# A minibinder at the strand edge of HNS binding protein

The starting design is a 66-residue minibinder that lays its third strand alongside a strand of its target, HNS binding protein.

Target sequence: MTFAEELRQIAKESQDKVANDFISIFRKVAIAAAENGKDAVNMAVSEKEYEEGNRAKISEFLRAEKFTSFTWNYDWQESKPMLYVKF

Starting design: GEEEDNRRAMAIFARKVLEEAPTIKIKEIKIIPSKKDGNKVLIIARTKYGEKLKFQAPIKYILANP

The predicted pose of the binder on its target:
């Protein structure tokens, strides 16, 4: 592996970090919701997580895991994105 | 009146959403009640990646920020 290849790998891992960190938290929240008899999770998300690239990666995870449905909600007045996932 | 305000708010908000996210496809625009904020406009859309997005804002906020 060349130094340039190493730098590109570091950058790629950094680009995925935001989405992967969110997914880790989401797994814990979803488990807790299921343990309490719920069939959905409604989570606040950061503006960084809501950015198109990160949102797309999180959405890809949700599709791959075959959740019944999911929706990204944005409150324009409060500037607060939310993610609703039904399972 | 209320119906005219609804129509104006829907048009304004749709424009603002499309200005910030020009590649989305709006699927539905409707008025929904809110206990805290009075009526809101709800826009349901999809991204070029197939994601479902919902945008909402109170009608009075939209009319004050055209």
């Amino acid at each position: 592996m060349t130094f340039a290849e190493e730098l590109r790998q570091i950058a790629k891992e950094s680009q995925d970090k935001v989405a992967n960190d969110f997914i880790s938290i989401f797994r814990k929240v979803a488990i807790a919701a299921a343990e309490n008899g719920k069939d959905a999770v409604n989570m606040a998300v950061s503006e960084k997580e809501y950015e198109e690239g990160n949102r797309a990666k999180i959405s890809e995870f949700l599709r791959a895991e075959k959740f019944t449905s999911f929706t990204w909600n944005y409150d324009w007045q409060e500037s607060k994105p939310m993610l609703y996932v039904k399972f | 009146g209320e119906e005219e305000d609804n129509r104006r708010a829907m048009a304004i908000f749709a424009r603002k959403v499309l200005e910030e996210a020009p590649t989305i496809k709006i699927k539905e625009i409707k008025i929904i009640p809110s206990k805290k904020d009075g009526n809101k406009v709800l826009i349901i859309a999809r991204t070029k990646y197939g994601e479902k997005l919902k945008f909402q804002a109170p009608i009075k906020y939209i009319l004050a920020n055209p």

Backbone hydrogen bonds join binder Lys52, Lys54 and Gln56 to target Trp72, Tyr74 and Trp76. At one end of this pairing, binder Phe13, Lys16, Ala57 and Tyr61 gather around target Trp76. At the other, binder Tyr49 and Glu51 meet a helical surface bearing target Glu52, Arg55, Ala56 and Ser59.

All structures and effects on binding described here are computed predictions, not measurements. Each variant is made from the working design, the best so far, and compared with it.

## 1. Glutamine 56 to histidine

Binder Gln56, in the third strand, pairs through its backbone with target Tyr74 and Trp76. Histidine here ranks far worse, and the binder can no longer be placed with confidence. Since histidine offers the same backbone groups, the contacts do not explain the loss.

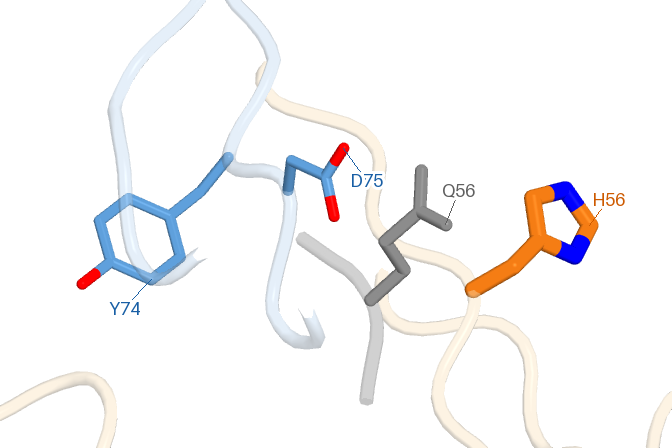
Binder glutamine 56 to histidine, with the old side chain in gray, the new one in orange, and target Tyr74 and Asp75 in blue. Here and below, any dashes link polar atoms that lie close in one sampled model; the text counts only contacts that most of the models share.

## 2. Threonine 47 to serine

Thr47, in the binder's second strand, only grazes target Arg55. Removing its methyl group is predicted to improve binding greatly, and Ser47 enters the working design.

Serine is just as peripheral, but the packing around target Trp76 shifts: binder Val17 and Phe55 gain contact while Lys16, Ala57 and Tyr61 lose it. The binder may settle more favorably as a whole, though nothing local accounts for the gain.

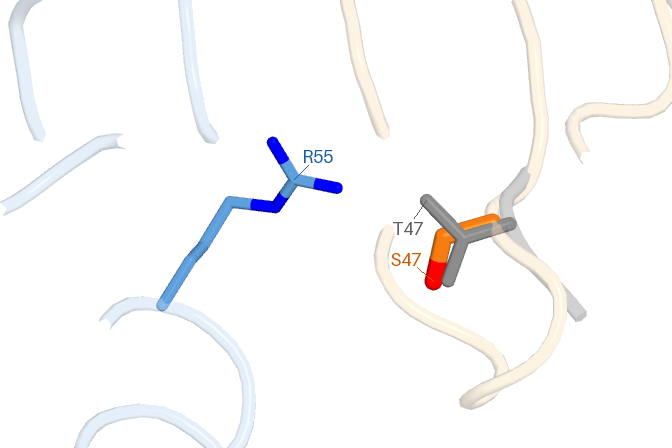
Binder threonine 47 to serine, beside target Arg55.

## 3. Phenylalanine 13 to isoleucine and valine 17 to tryptophan

Both residues project from the binder's first helix onto target Trp76. Together, the swaps are predicted to destabilize the complex severely, and no reliable pose emerges. Losing the phenyl ring, crowding the site with an indole, or both could be responsible.

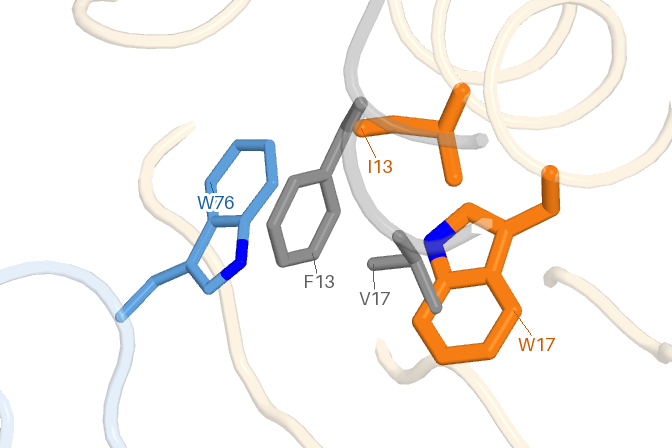
Binder phenylalanine 13 to isoleucine and valine 17 to tryptophan, with target Trp76.

## 4. Glutamate 20 to arginine and lysine 54 to threonine

Binder Glu20, in the first helix, rests against target Trp76. Binder Lys54 lies across target Thr71 and Asn73 while its backbone pairs with Trp72 and Tyr74. This variant ranks better, and both swaps are carried forward.

Arg20 still touches target Trp76, and binder Lys16 rejoins it there. Thr54 keeps the backbone pairing and the contact with target Thr71, and now hydrogen-bonds to target Asn73. That bond and threonine's preference for strands may help, but neither swap can be credited alone.

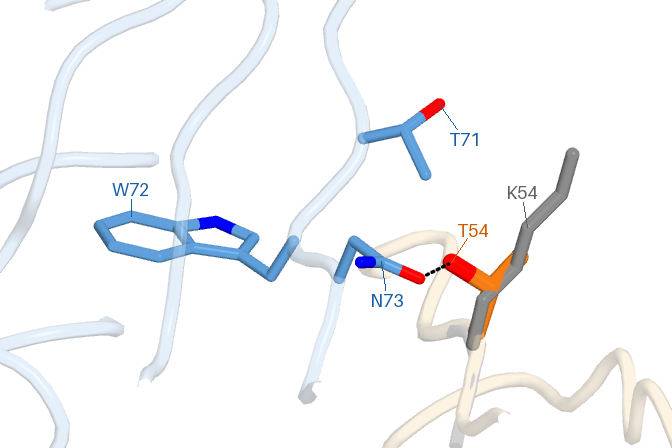
Binder lysine 54 to threonine, with target Thr71, Trp72 and Asn73.

## 5. Alanine 21 to tyrosine

Ala21 sits in a binder loop and makes no lasting contact with the target. With tyrosine there, the design is predicted to bind more tightly and becomes the working design.

The new ring reaches target Tyr50 and Trp76. The added aromatic packing probably outweighs the contacts that lapse, those of binder Lys16 with target Trp76 and binder Thr54 with target Thr71.

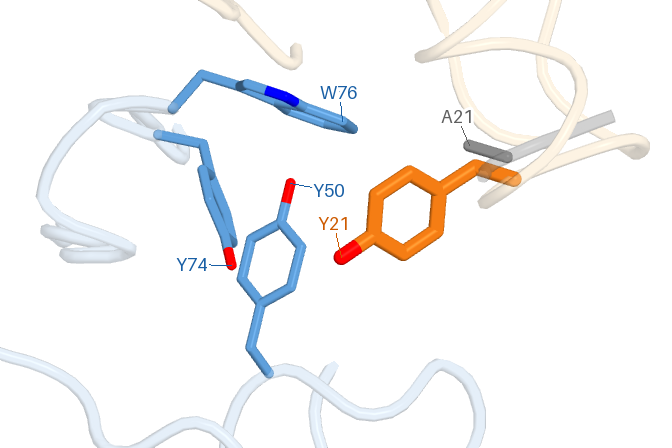
Binder alanine 21 to tyrosine, among target Tyr50, Tyr74 and Trp76.

## 6. Serine 47 to aspartate

Binder Ser47 lies just within reach of target Arg55. This swap is predicted to impair binding sharply.

Aspartate forms a salt bridge with that arginine but also brings its negative charge close to target Glu52. Other contacts rearrange: binder Glu51 gains a salt bridge to target Arg63, while binder Tyr21 leaves target Trp76 and binder Thr23 loses its hydrogen bond to target Glu52. Repulsion and displacement plausibly cost more than the new ion pairs return.

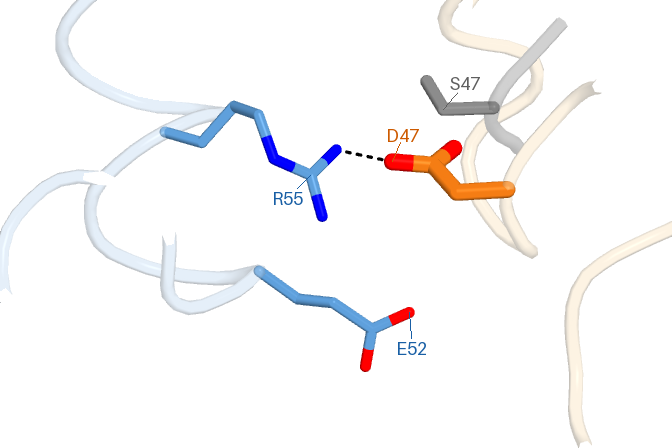
Binder serine 47 to aspartate, with target Glu52 and Arg55.

## 7. Threonine 54 to serine

Binder Thr54 hydrogen-bonds to target Asn73 and pairs with the backbone of target Trp72 and Tyr74. Serine ranks about the same, so threonine stays. The smaller residue preserves these bonds and also packs against the asparagine, suggesting that the methyl group matters little.

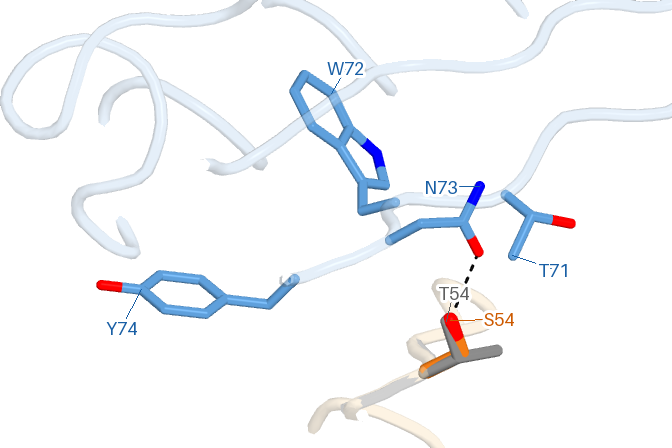
Binder threonine 54 to serine, opposite target Thr71, Trp72, Asn73 and Tyr74.

## 8. Tyrosine 61 to valine

Tyr61, in the binder's second helix, leans on target Gln77. Predicted binding is essentially unchanged by valine, and the swap is not kept. Val61 scarcely reaches the glutamine, so this outlying contact seems to contribute little.

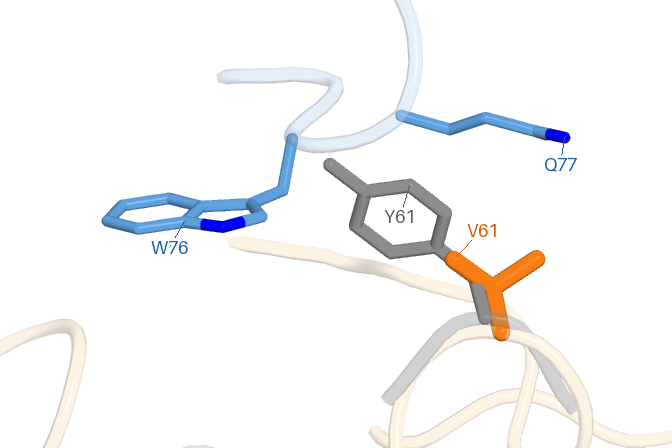
Binder tyrosine 61 to valine, near target Trp76 and Gln77.

## 9. Lysine 52 to threonine

Binder Lys52 touches target Thr71 and pairs with the backbone of target Trp72. The variant ranks level with the working design, which retains lysine. Threonine makes the same contacts, so the long, charged side chain appears dispensable.

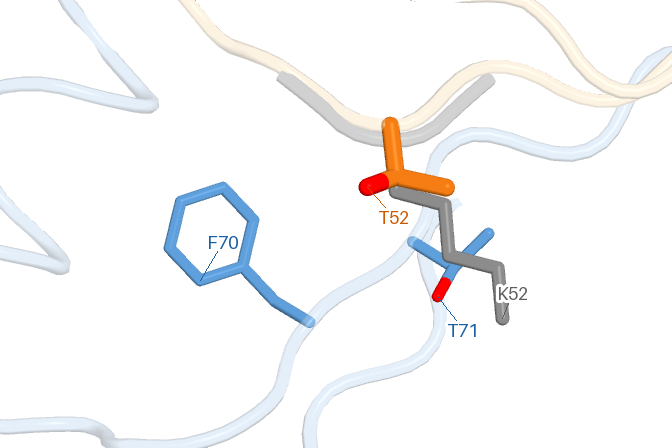
Binder lysine 52 to threonine, with target Phe70 and Thr71.

## 10. Glutamate 51 to valine

From the third strand, binder Glu51 forms a salt bridge with target Arg55, hydrogen-bonds to target Ser59 and lies against target Trp72. Valine ranks far worse.

It still touches the serine and tryptophan but cannot make either polar interaction. New contacts elsewhere, including a hydrogen bond from binder Gln56 to target Asn73, apparently do not make up for the missing carboxylate.

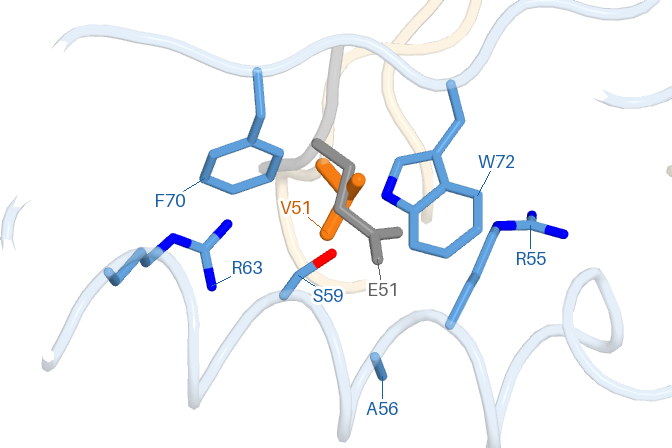
Binder glutamate 51 to valine, with target Arg55, Ser59, Trp72 and their neighbors.

## 11. Phenylalanine 13 to glutamine

Binder Phe13 presses against target Trp76. A large loss of binding is predicted for glutamine, and the binder's placement becomes uncertain. A flexible, polar amide is probably a poor substitute for a flat, nonpolar ring beside the indole. This also fits variant 3, which removed the same ring.

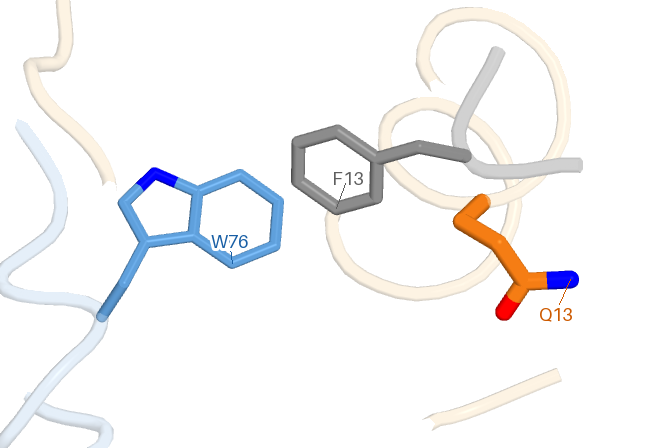
Binder phenylalanine 13 to glutamine, beside target Trp76.

## 12. Tyrosine 49 to asparagine

Tyr49, in a binder loop, covers target Glu52 and Ala56, and its backbone hydrogen-bonds to target Arg63. The ranking hardly moves with asparagine, and tyrosine remains. The packing disappears while the backbone bond survives, implying that the ring adds little.

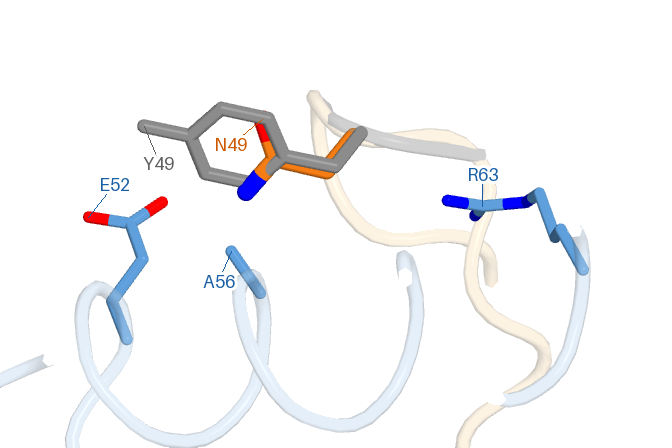
Binder tyrosine 49 to asparagine, with target Glu52, Ala56 and Arg63.

## 13. Glutamine 56 to histidine and isoleucine 59 to valine

Binder Gln56 pairs with target Tyr74 and Trp76, whereas Ile59, in the binder's second helix, has no persistent target contact. The combination is predicted to be about neutral for binding and is not adopted.

His56 keeps the backbone bonds and touches target Asp75. The same histidine ranked far worse in variant 1, so its effect seems to depend on context. Either Val59 or the swaps kept since then could account for the difference.

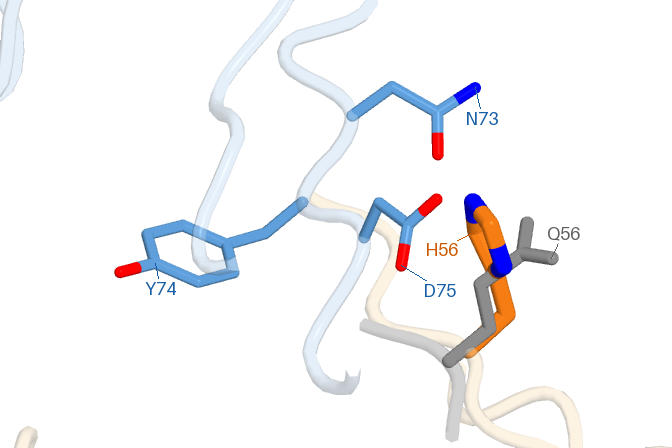
Binder glutamine 56 to histidine, with target Asn73, Tyr74 and Asp75.

## 14. Leucine 53 to aspartate

Leu53, in the binder's third strand, nestles against target Arg55 and Trp72. Aspartate is predicted to destabilize the complex greatly.

It gains a salt bridge to the arginine but gives up the leucine's packing, and binder Thr23 loses its bond to target Glu52. The likely cost is that of removing water from a charged group where a hydrocarbon fits. Aspartate's low strand propensity may add to it.

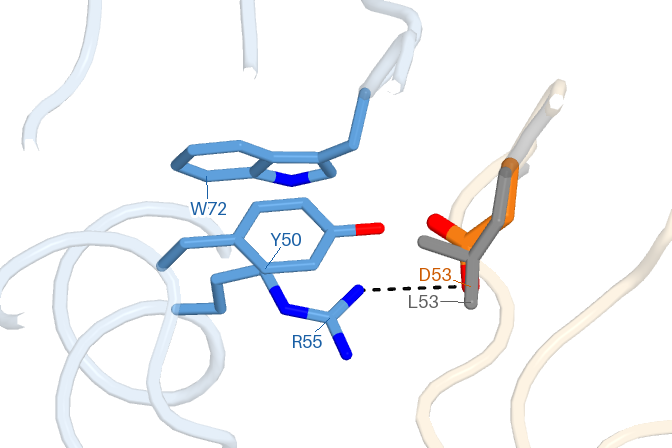
Binder leucine 53 to aspartate, with target Tyr50, Arg55 and Trp72.

## 15. Threonine 23 to valine and leucine 53 to alanine

Thr23, in a binder loop, hydrogen-bonds to target Glu52, and binder Leu53 fills the space beside target Arg55 and Trp72. This variant ranks far worse.

Valine lacks the hydroxyl for that bond, and alanine only brushes target Tyr50 and Trp72. The backbone bond from binder Tyr49 to target Arg63 also goes. Lost leucine packing would agree with variant 14, but the effects of these swaps cannot be separated.

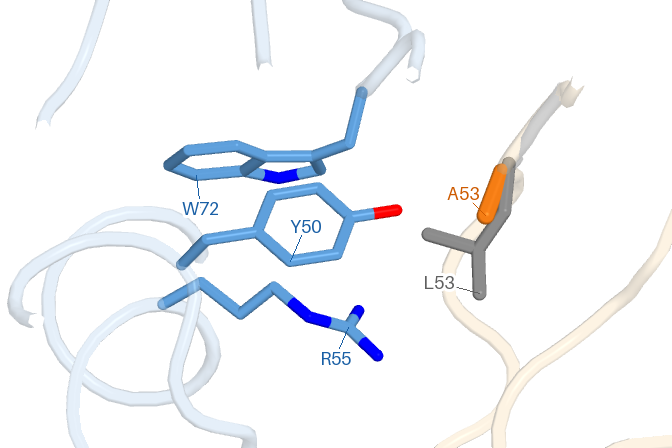
Binder leucine 53 to alanine, with target Tyr50, Arg55 and Trp72.

## 16. Glutamate 51 to lysine and tyrosine 61 to phenylalanine

Binder Glu51 engages target Arg55, Ser59 and Trp72, while binder Tyr61 meets target Gln77. The paired swaps are predicted to impair binding heavily, leaving no trustworthy pose. Charge reversal beside target Arg55 is the likelier cause, since binder position 61 tolerated valine, although lysine is not tested alone.

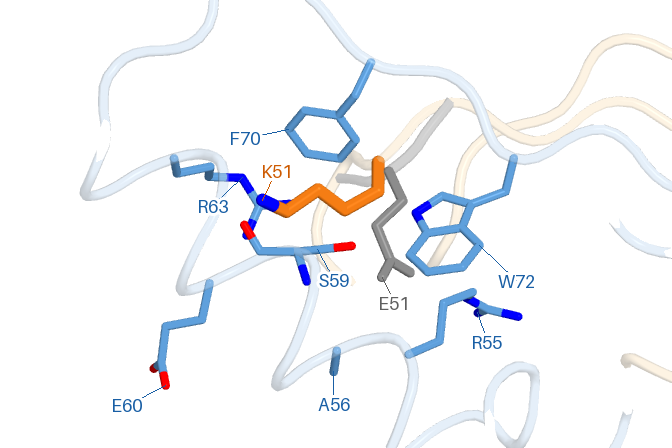
Binder glutamate 51 to lysine, laid onto the working design's pose, with target Arg55, Ser59, Arg63, Trp72 and nearby residues.

## The final design and what the target wants

The best design overall is variant 5, which ranks far better than the start. It carries threonine 47 to serine, glutamate 20 to arginine, lysine 54 to threonine and alanine 21 to tyrosine, and its interface is predicted with confidence.

Final design: GEEEDNRRAMAIFARKVLERYPTIKIKEIKIIPSKKDGNKVLIIARSKYGEKLTFQAPIKYILANP

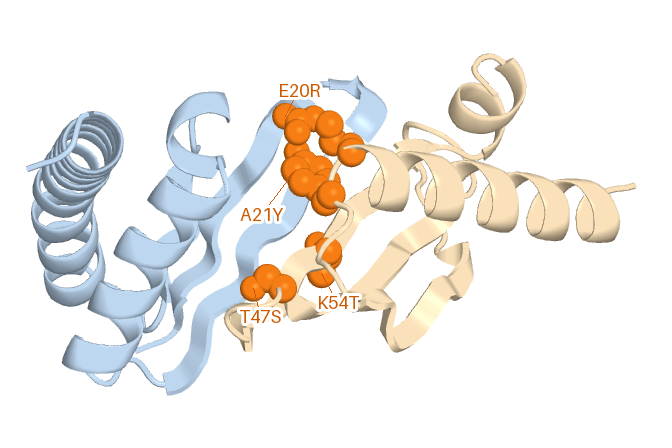
The final complex, with the target in pale blue, the binder in pale orange and side chains that differ from the start as orange spheres.

The predictions favor a binder strand paired with the backbone of target Trp72, Tyr74 and Trp76. The pairing positions allow some freedom: binder 52 accepts lysine or threonine, 54 accepts threonine or serine for bonding to target Asn73, and 56 is safest as glutamine.

Around target Trp76, they favor nonpolar and aromatic cover from binder Phe13, Val17 and Phe55, with Tyr21 extending to target Tyr50. Near target Arg55, they favor glutamate at binder position 51, a substantial hydrophobic residue such as leucine at 53, and a small, neutral serine at 47. The rings at binder positions 49 and 61 appear optional.

The predictions argue against removing the ring at binder position 13, the carboxylate at 51 or the hydrophobic bulk at 53. They also disfavor aspartate at 47 or 53, where the design ranks far worse despite a new salt bridge to target Arg55.